# Substitutions in a nanobody against a PIN domain protein

The target is a PIN domain-containing protein from Actinomycetes.

Target sequence: MAERHVAGVLDTCTYIELDTLDPQSLPDFPEITAVTMAELYQGVVMTVDPATKAMRNEQLGAAIVEFTPLPFDGEAAARYGTLVALTVAAGRSPRPRRMDLMIAAIASVHGLPLYTRNAKDFRGLESLLEVVEV

Starting nanobody, numbered sequentially rather than by an antibody scheme: EVQLVESGGGVVQPGGSLRLSCAASGFTFSNYWMSWVRQAPGKGPEWVSRIMRSGSRAYYADSVKGRFTISRDNSKNTLYLQMNSLRPEDTALYYCARWDSEHHRLDSSSQGTLVTVSS

Backbone model:
């Protein structure tokens, strides 16, 4: 079992599954990012099915009430550039992972681990990012 | 200034119950996740429970799950811990704490309230 952290940044997929994941696999105090907020808003407006839209609105509403999202600021932008370079150096394309790499950049700037369902997507970034698979 | 004042501790027999309270002032209570942490004699701090800003979700350490209930009343700026079926290993100094997401740290009082479970 990976070591437990006081705080950590959730990627969007992990936030969506927060209620179904084992609480012991999560940080004591999860944080989310403005990038995740953008993805949650997008998920609501792109959905045509009324039941799915209602569920996504509940997840978005909970995020608004329970979190102060970490911003994607100038420091995060500079770190994102570095993570893109490391991704390319590892032989992977950054294009399909832009939002994931932006979330990772925010986590990296704050010195917080990133919690994800897909740790393999962040291979090669270990010098700047601690990743915890959930 | 941020203040967290715990109360409700005491001496109780095994199997007994206690309700701890934490009065908060000096900050907007409803904007913070809150937590209970305990420290038994000669041991390091142990997380007990945490609760979201609204109180909609609560989380527990395995050692207390099913016996302890965290709750909050945002209109009274008060955090609670209902402790049932108390055991000798629950003996500890109990602190409430708020999560400071800006600085990524847990702010707790230095006082706490002592719970002693003994026959």

All structures and binding outcomes here are computational estimates, and none has been measured.

## CDR3 and CDR2 near the target's acidic residues

The Ser101→Ile variant, set against the starting design as template, is predicted to be a far weaker binder. Ser101, in the binder's CDR3, only grazes target Glu31 and Thr68. With isoleucine, the nanobody cannot be placed reliably on the target. A branched hydrocarbon may be a poor neighbour for these polar side chains. The template, always the best design so far, is unchanged.

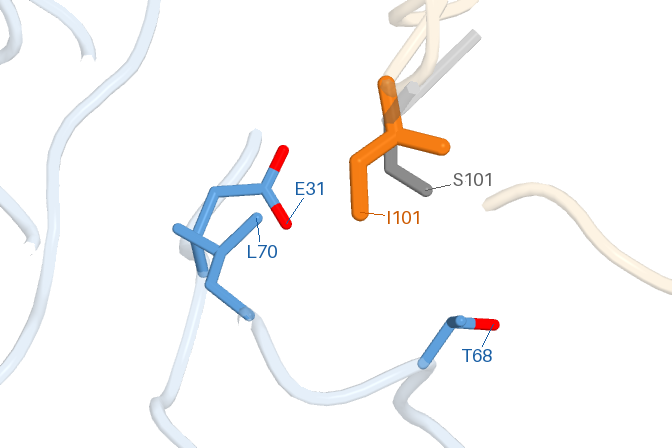
Ser101→Ile, with the old side chain in gray, the new one in orange, and target Glu31, Thr68 and Leu70 in blue. Only one of the repeated predictions is pictured each time, with dashes for its possible hydrogen bonds; a bond that most other predictions lack is treated as absent in the text.

When Ser56→Arg is introduced into the template's CDR2, predicted binding improves. The serine hydrogen-bonds to target Glu66, whereas the arginine forms a salt bridge with Asp19, on a target helix. Its length and positive charge probably let it reach a carboxylate that serine cannot. This variant becomes the template.

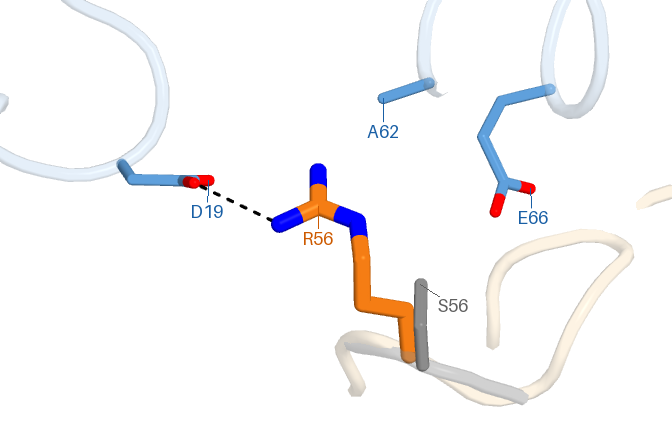
Ser56→Arg, with target Asp19, Ala62 and Glu66.

Following Arg56→Asp, the nanobody is expected to bind far more weakly. The substitution removes the salt bridge to target Asp19, and no credible bound arrangement emerges. A likely cause is repulsion, since the new negative charge would lie near both Asp19 and Glu66 of the target. Arg56 stays.

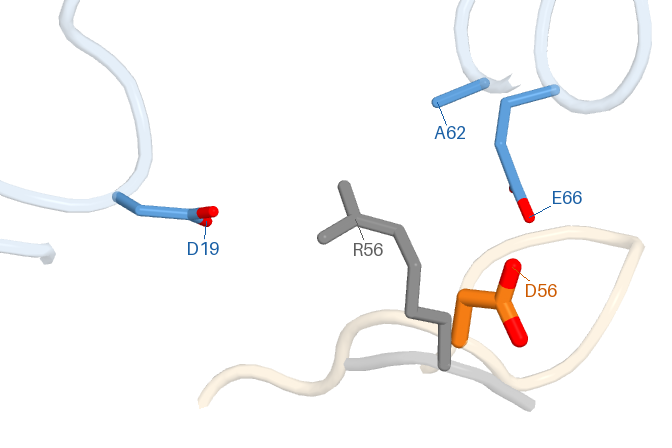
Arg56→Asp, with target Asp19, Ala62 and Glu66.

The Trp99→Val variant is modelled as a much weaker binder than the template. In CDR3, Trp99 rests against target Val6, Ala7 and Phe29 and hydrogen-bonds to target Glu31. Its indole suits this mixed surface, offering a broad nonpolar face and an NH donor. Valine offers neither, which may be why the complex becomes too uncertain to interpret.

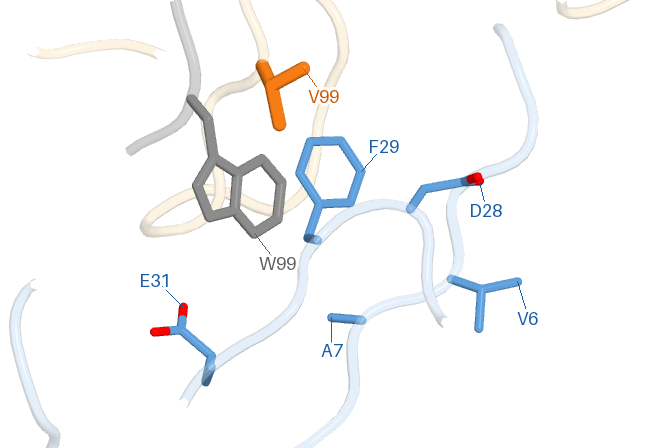
Trp99→Val, with target Val6, Ala7, Asp28, Phe29 and Glu31.

When Ser101→His is introduced, computed binding holds about steady. Histidine settles against target Thr68, where serine makes only glancing contact with that residue and Glu31. The position evidently has room for a larger polar side chain, but the added packing brings no clear benefit. The template keeps Ser101.

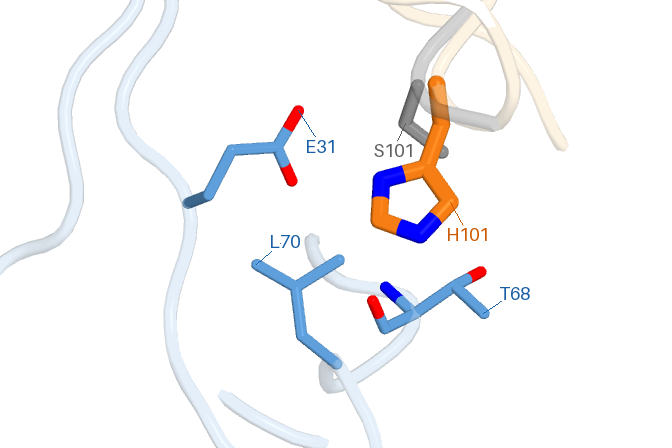
Ser101→His, with target Glu31, Thr68 and Leu70.

Following Ser101→Glu, the nanobody is predicted to bind more weakly than the template. The glutamate hydrogen-bonds to the backbone and side chain of target Thr68. Elsewhere, binder Trp47 gains packing against target Asp28, and binder Arg53 gains a hydrogen bond to the backbone of target Val65. However, the new carboxylate lies close to target Glu31, and repulsion plausibly outweighs these gains.

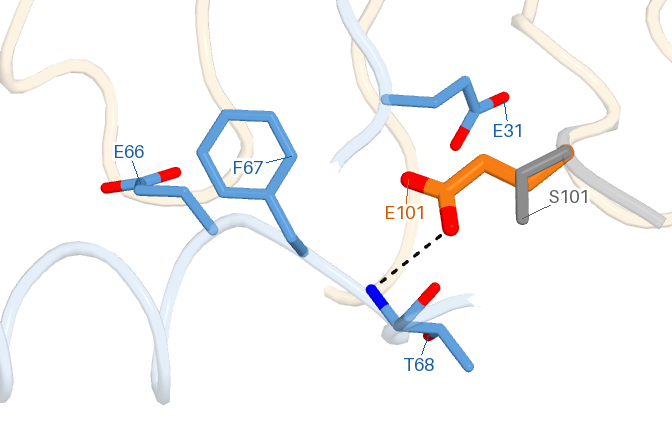
Ser101→Glu, with target Glu31, Glu66, Phe67 and Thr68.

The Arg56→Lys variant, set against the template, is a weaker binder in the prediction. Lysine keeps the positive charge but loses the salt bridge to target Asp19 and merely brushes target Glu66. Charge alone therefore seems insufficient here, and the bridge may depend on arginine's longer reach and broad guanidinium group.

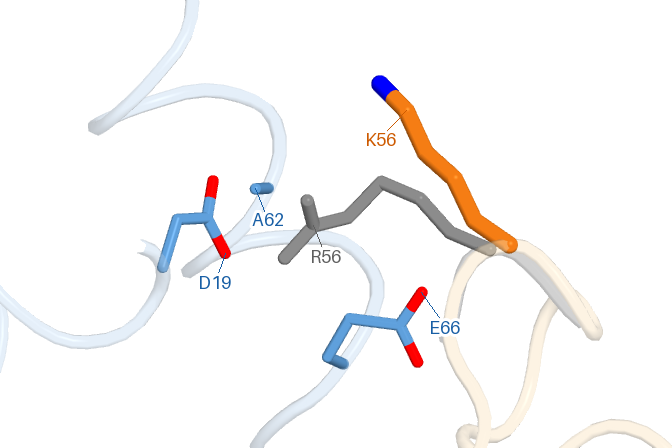
Arg56→Lys, with target Asp19, Ala62 and Glu66.

## Around the target's Phe29 and Glu66

When Trp33→Ile is introduced into the template, which still carries only Ser56→Arg, predicted binding declines sharply. Trp33, in CDR1, lies against Phe29 and Pro30 on a target strand and Phe67 in a target loop. It also hydrogen-bonds to the backbone of target Glu66. The isoleucine variant has no dependable placement, suggesting that hydrophobicity cannot replace a ring wide enough to span these segments.

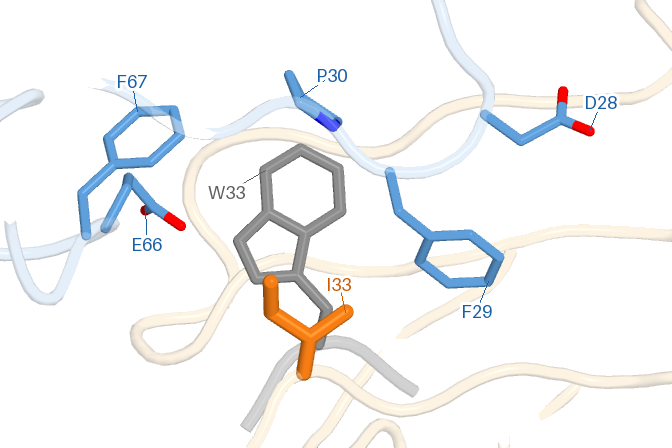
Trp33→Ile, with target Asp28, Phe29, Pro30, Glu66 and Phe67.

Following Trp33→Ser, the nanobody is computed to bind far more weakly, and its position on the target is unresolved. Serine can donate a hydrogen bond, but it is probably too short to reach the backbone of target Glu66 or cover the nearby rings. With both a polar and an aliphatic replacement faring poorly, the indole's size and shape appear to matter.

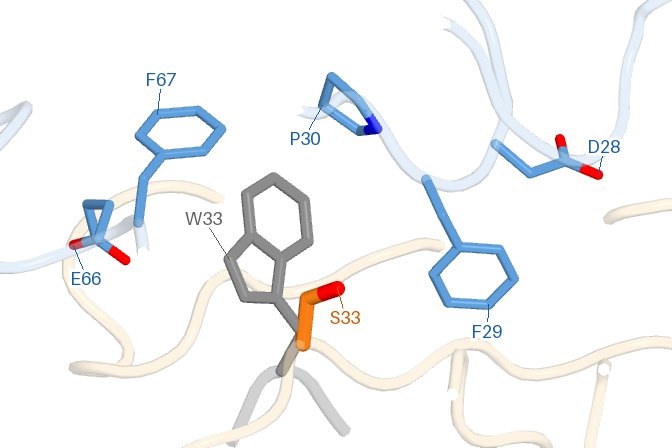
Trp33→Ser, with target Asp28, Phe29, Pro30, Glu66 and Phe67.

The Ser54→Ile variant is expected to be a far weaker binder than the template. In CDR2, Ser54 hydrogen-bonds to target Glu66 through both its backbone and its hydroxyl, a common way to cradle a carboxylate. Isoleucine removes the hydroxyl and puts nonpolar bulk beside the charge. Either could be responsible, and there is no trustworthy complex to distinguish them.

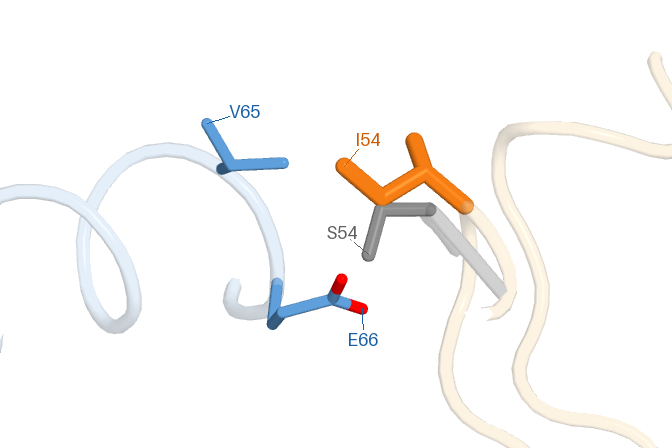
Ser54→Ile, with target Val65 and Glu66.

When Trp99→Ile is introduced, modelled binding falls steeply and no convincing binding mode remains. Isoleucine is a little larger than valine, yet it probably still cannot cover target Val6, Ala7 and Phe29 as the flat indole does. Its side chain also has no donor for target Glu31.

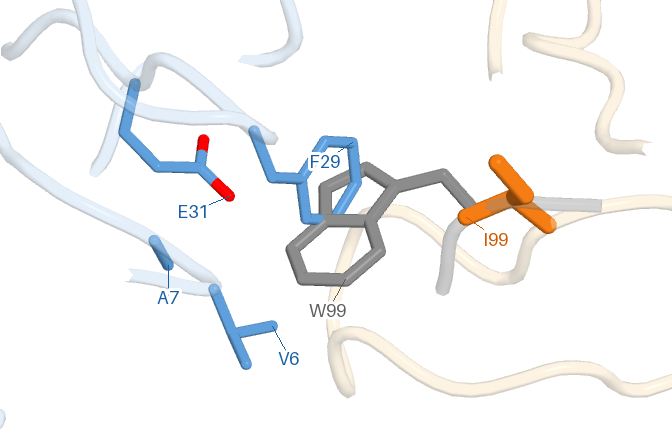
Trp99→Ile, with target Val6, Ala7, Phe29 and Glu31.

Following Trp99→Met, the nanobody is predicted to bind much more weakly, again without a reliable placement. Methionine is long and flexible enough to adapt to many nonpolar surfaces, but it has no ring for target Phe29 and no NH for target Glu31. The three replacements together suggest a need for tryptophan's breadth, its hydrogen bond, or both.

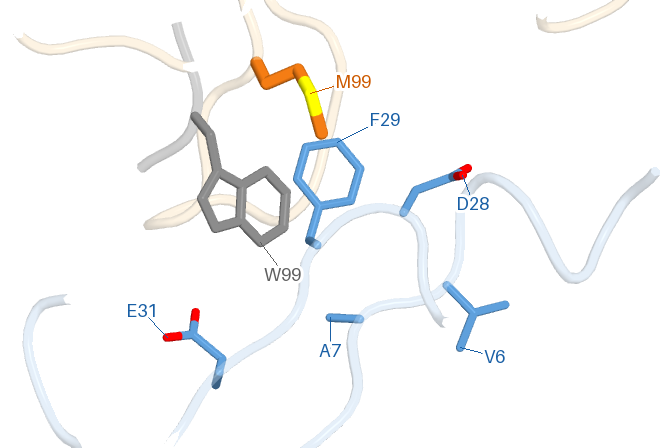
Trp99→Met, with target Val6, Ala7, Asp28, Phe29 and Glu31.

The Met52→Leu variant, set against the template, is computed to be a far weaker binder. Met52 of CDR2 leans on target Glu66, while the leucine variant yields no well-defined complex. The two side chains are similar in size and hydrophobicity, so the contacts do not readily explain so large a loss. Possibly an unbranched chain fits where a forked one cannot.

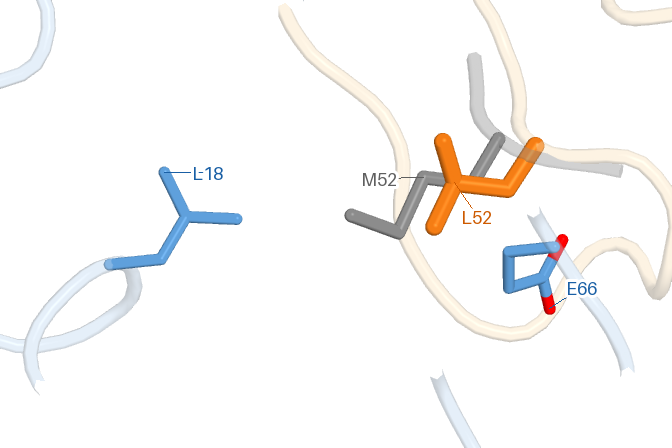
Met52→Leu, with target Leu18 and Glu66.

## CDR2 and the target's helices

When Arg57→Asn is introduced into the template, predicted binding declines greatly. Binder Arg57 lies against target Asp19 and forms a salt bridge with it, whereas asparagine finds no lasting partner. The bridge from binder Arg56 to Asp19 also disappears, as does the packing of binder Tyr59 against target Pro23. A short, neutral residue here seems to loosen this whole stretch.

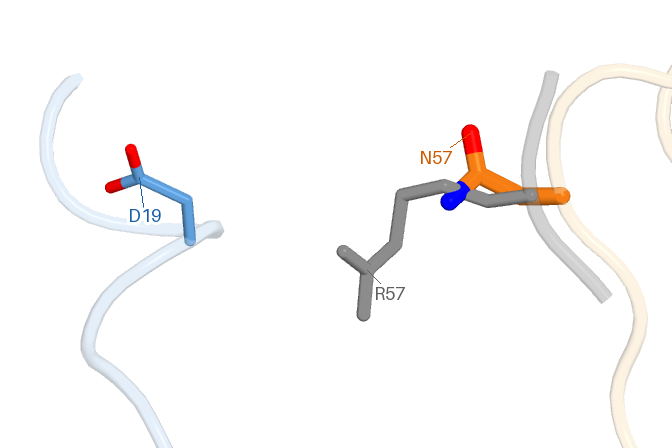
Arg57→Asn, with target Asp19.

Following Arg56→Asn, the nanobody is expected to bind more weakly. The salt bridge to target Asp19 is lost, and no persistent contact replaces it. Asparagine costs less than the similarly shaped aspartate, consistent with a penalty for losing the bridge and a further one for adding negative charge. The template retains Arg56.

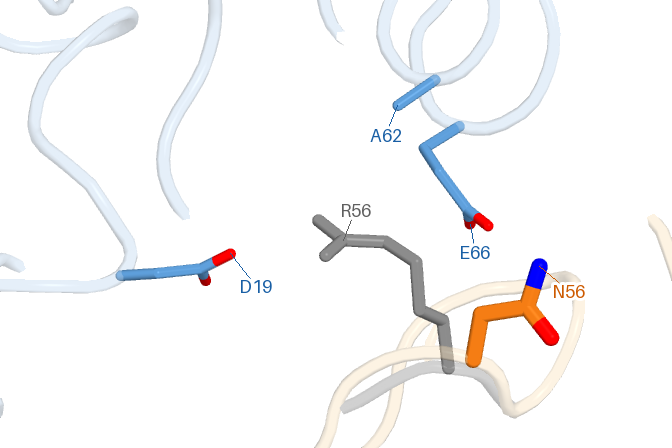
Arg56→Asn, with target Asp19, Ala62 and Glu66.

The Arg57→Lys variant, set against the template, is predicted to be a stronger binder. Lysine only skims target Asp19, giving up arginine's packing and salt bridge, and binder Arg50 loses its hydrogen bond to the backbone of target Pro27. These contacts do not explain the gain. Given the asparagine result, a positive charge may be useful here even without a direct bridge. This variant becomes the template.

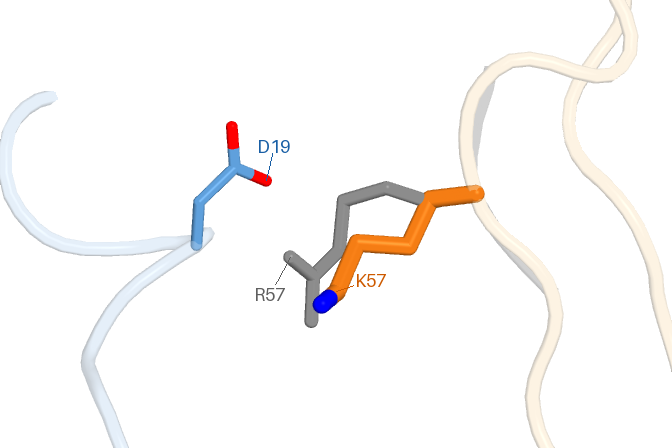
Arg57→Lys, with target Asp19.

When Ser54→Gly is introduced into this new template, computed binding drops sharply and the bound arrangement becomes uncertain. Glycine keeps a backbone NH but lacks the hydroxyl that bonds to target Glu66, and it may make the loop more flexible. Since isoleucine also fares badly here, loss of the hydroxyl is the simplest shared explanation. Ser54 stays.

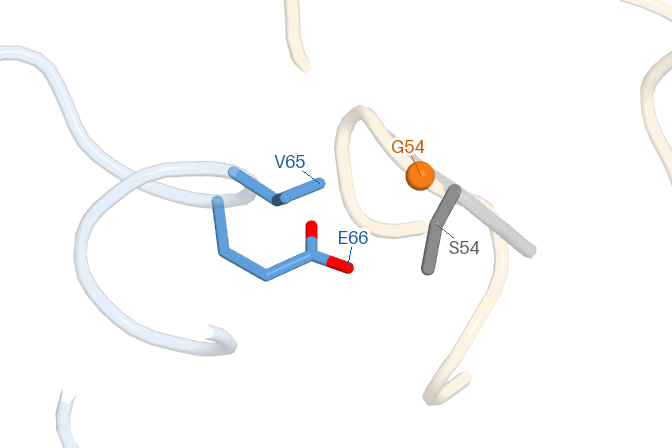
Ser54→Gly, with target Val65 and Glu66.

## The interface as a whole

The best design carries Ser56→Arg and Arg57→Lys. It is predicted to bind far more strongly than the starting nanobody, although confidence in its modelled interface is only moderate.

Final sequence: EVQLVESGGGVVQPGGSLRLSCAASGFTFSNYWMSWVRQAPGKGPEWVSRIMRSGRKAYYADSVKGRFTISRDNSKNTLYLQMNSLRPEDTALYYCARWDSEHHRLDSSSQGTLVTVSS

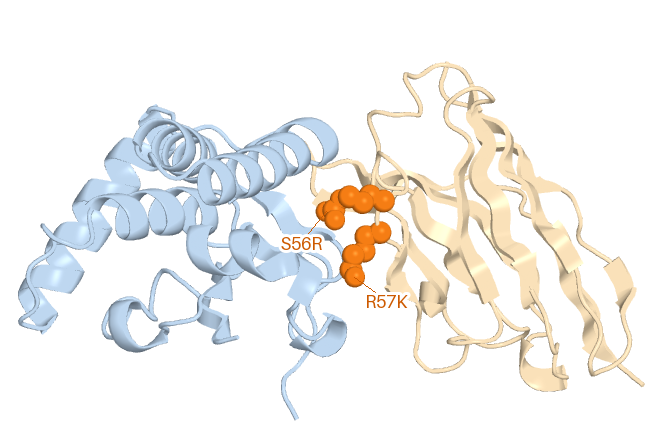
The final complex, with the target in pale blue, the binder in pale orange, and the substituted side chains Arg56 and Lys57 as orange spheres.

The predictions favor tryptophan at binder positions 33 and 99, where each indole covers nonpolar surface around target Phe29 and supplies a hydrogen bond. At target Glu66 they favor the unbranched Met52 and the small, hydroxyl-bearing Ser54. Near target Asp19 they favor positive charge, specifically arginine at binder position 56 and lysine at 57.

Other modelled contacts remain untested by substitution. Binder Arg50 pairs with target Asp28, and binder Arg53 engages target Glu66, Phe67 and Thr68. Binder Tyr59, Asp62, His104 and Leu106 meet target Pro23, Gln24, His110 and Phe29, respectively.

The predictions disfavor smaller residues in place of either tryptophan, leucine at binder position 52, loss of the hydroxyl at 54, and asparagine at 56 or 57. Binder position 101 accepts serine or histidine but not isoleucine. Acidic side chains are disfavored at both 56 and 101, probably because each faces a target carboxylate.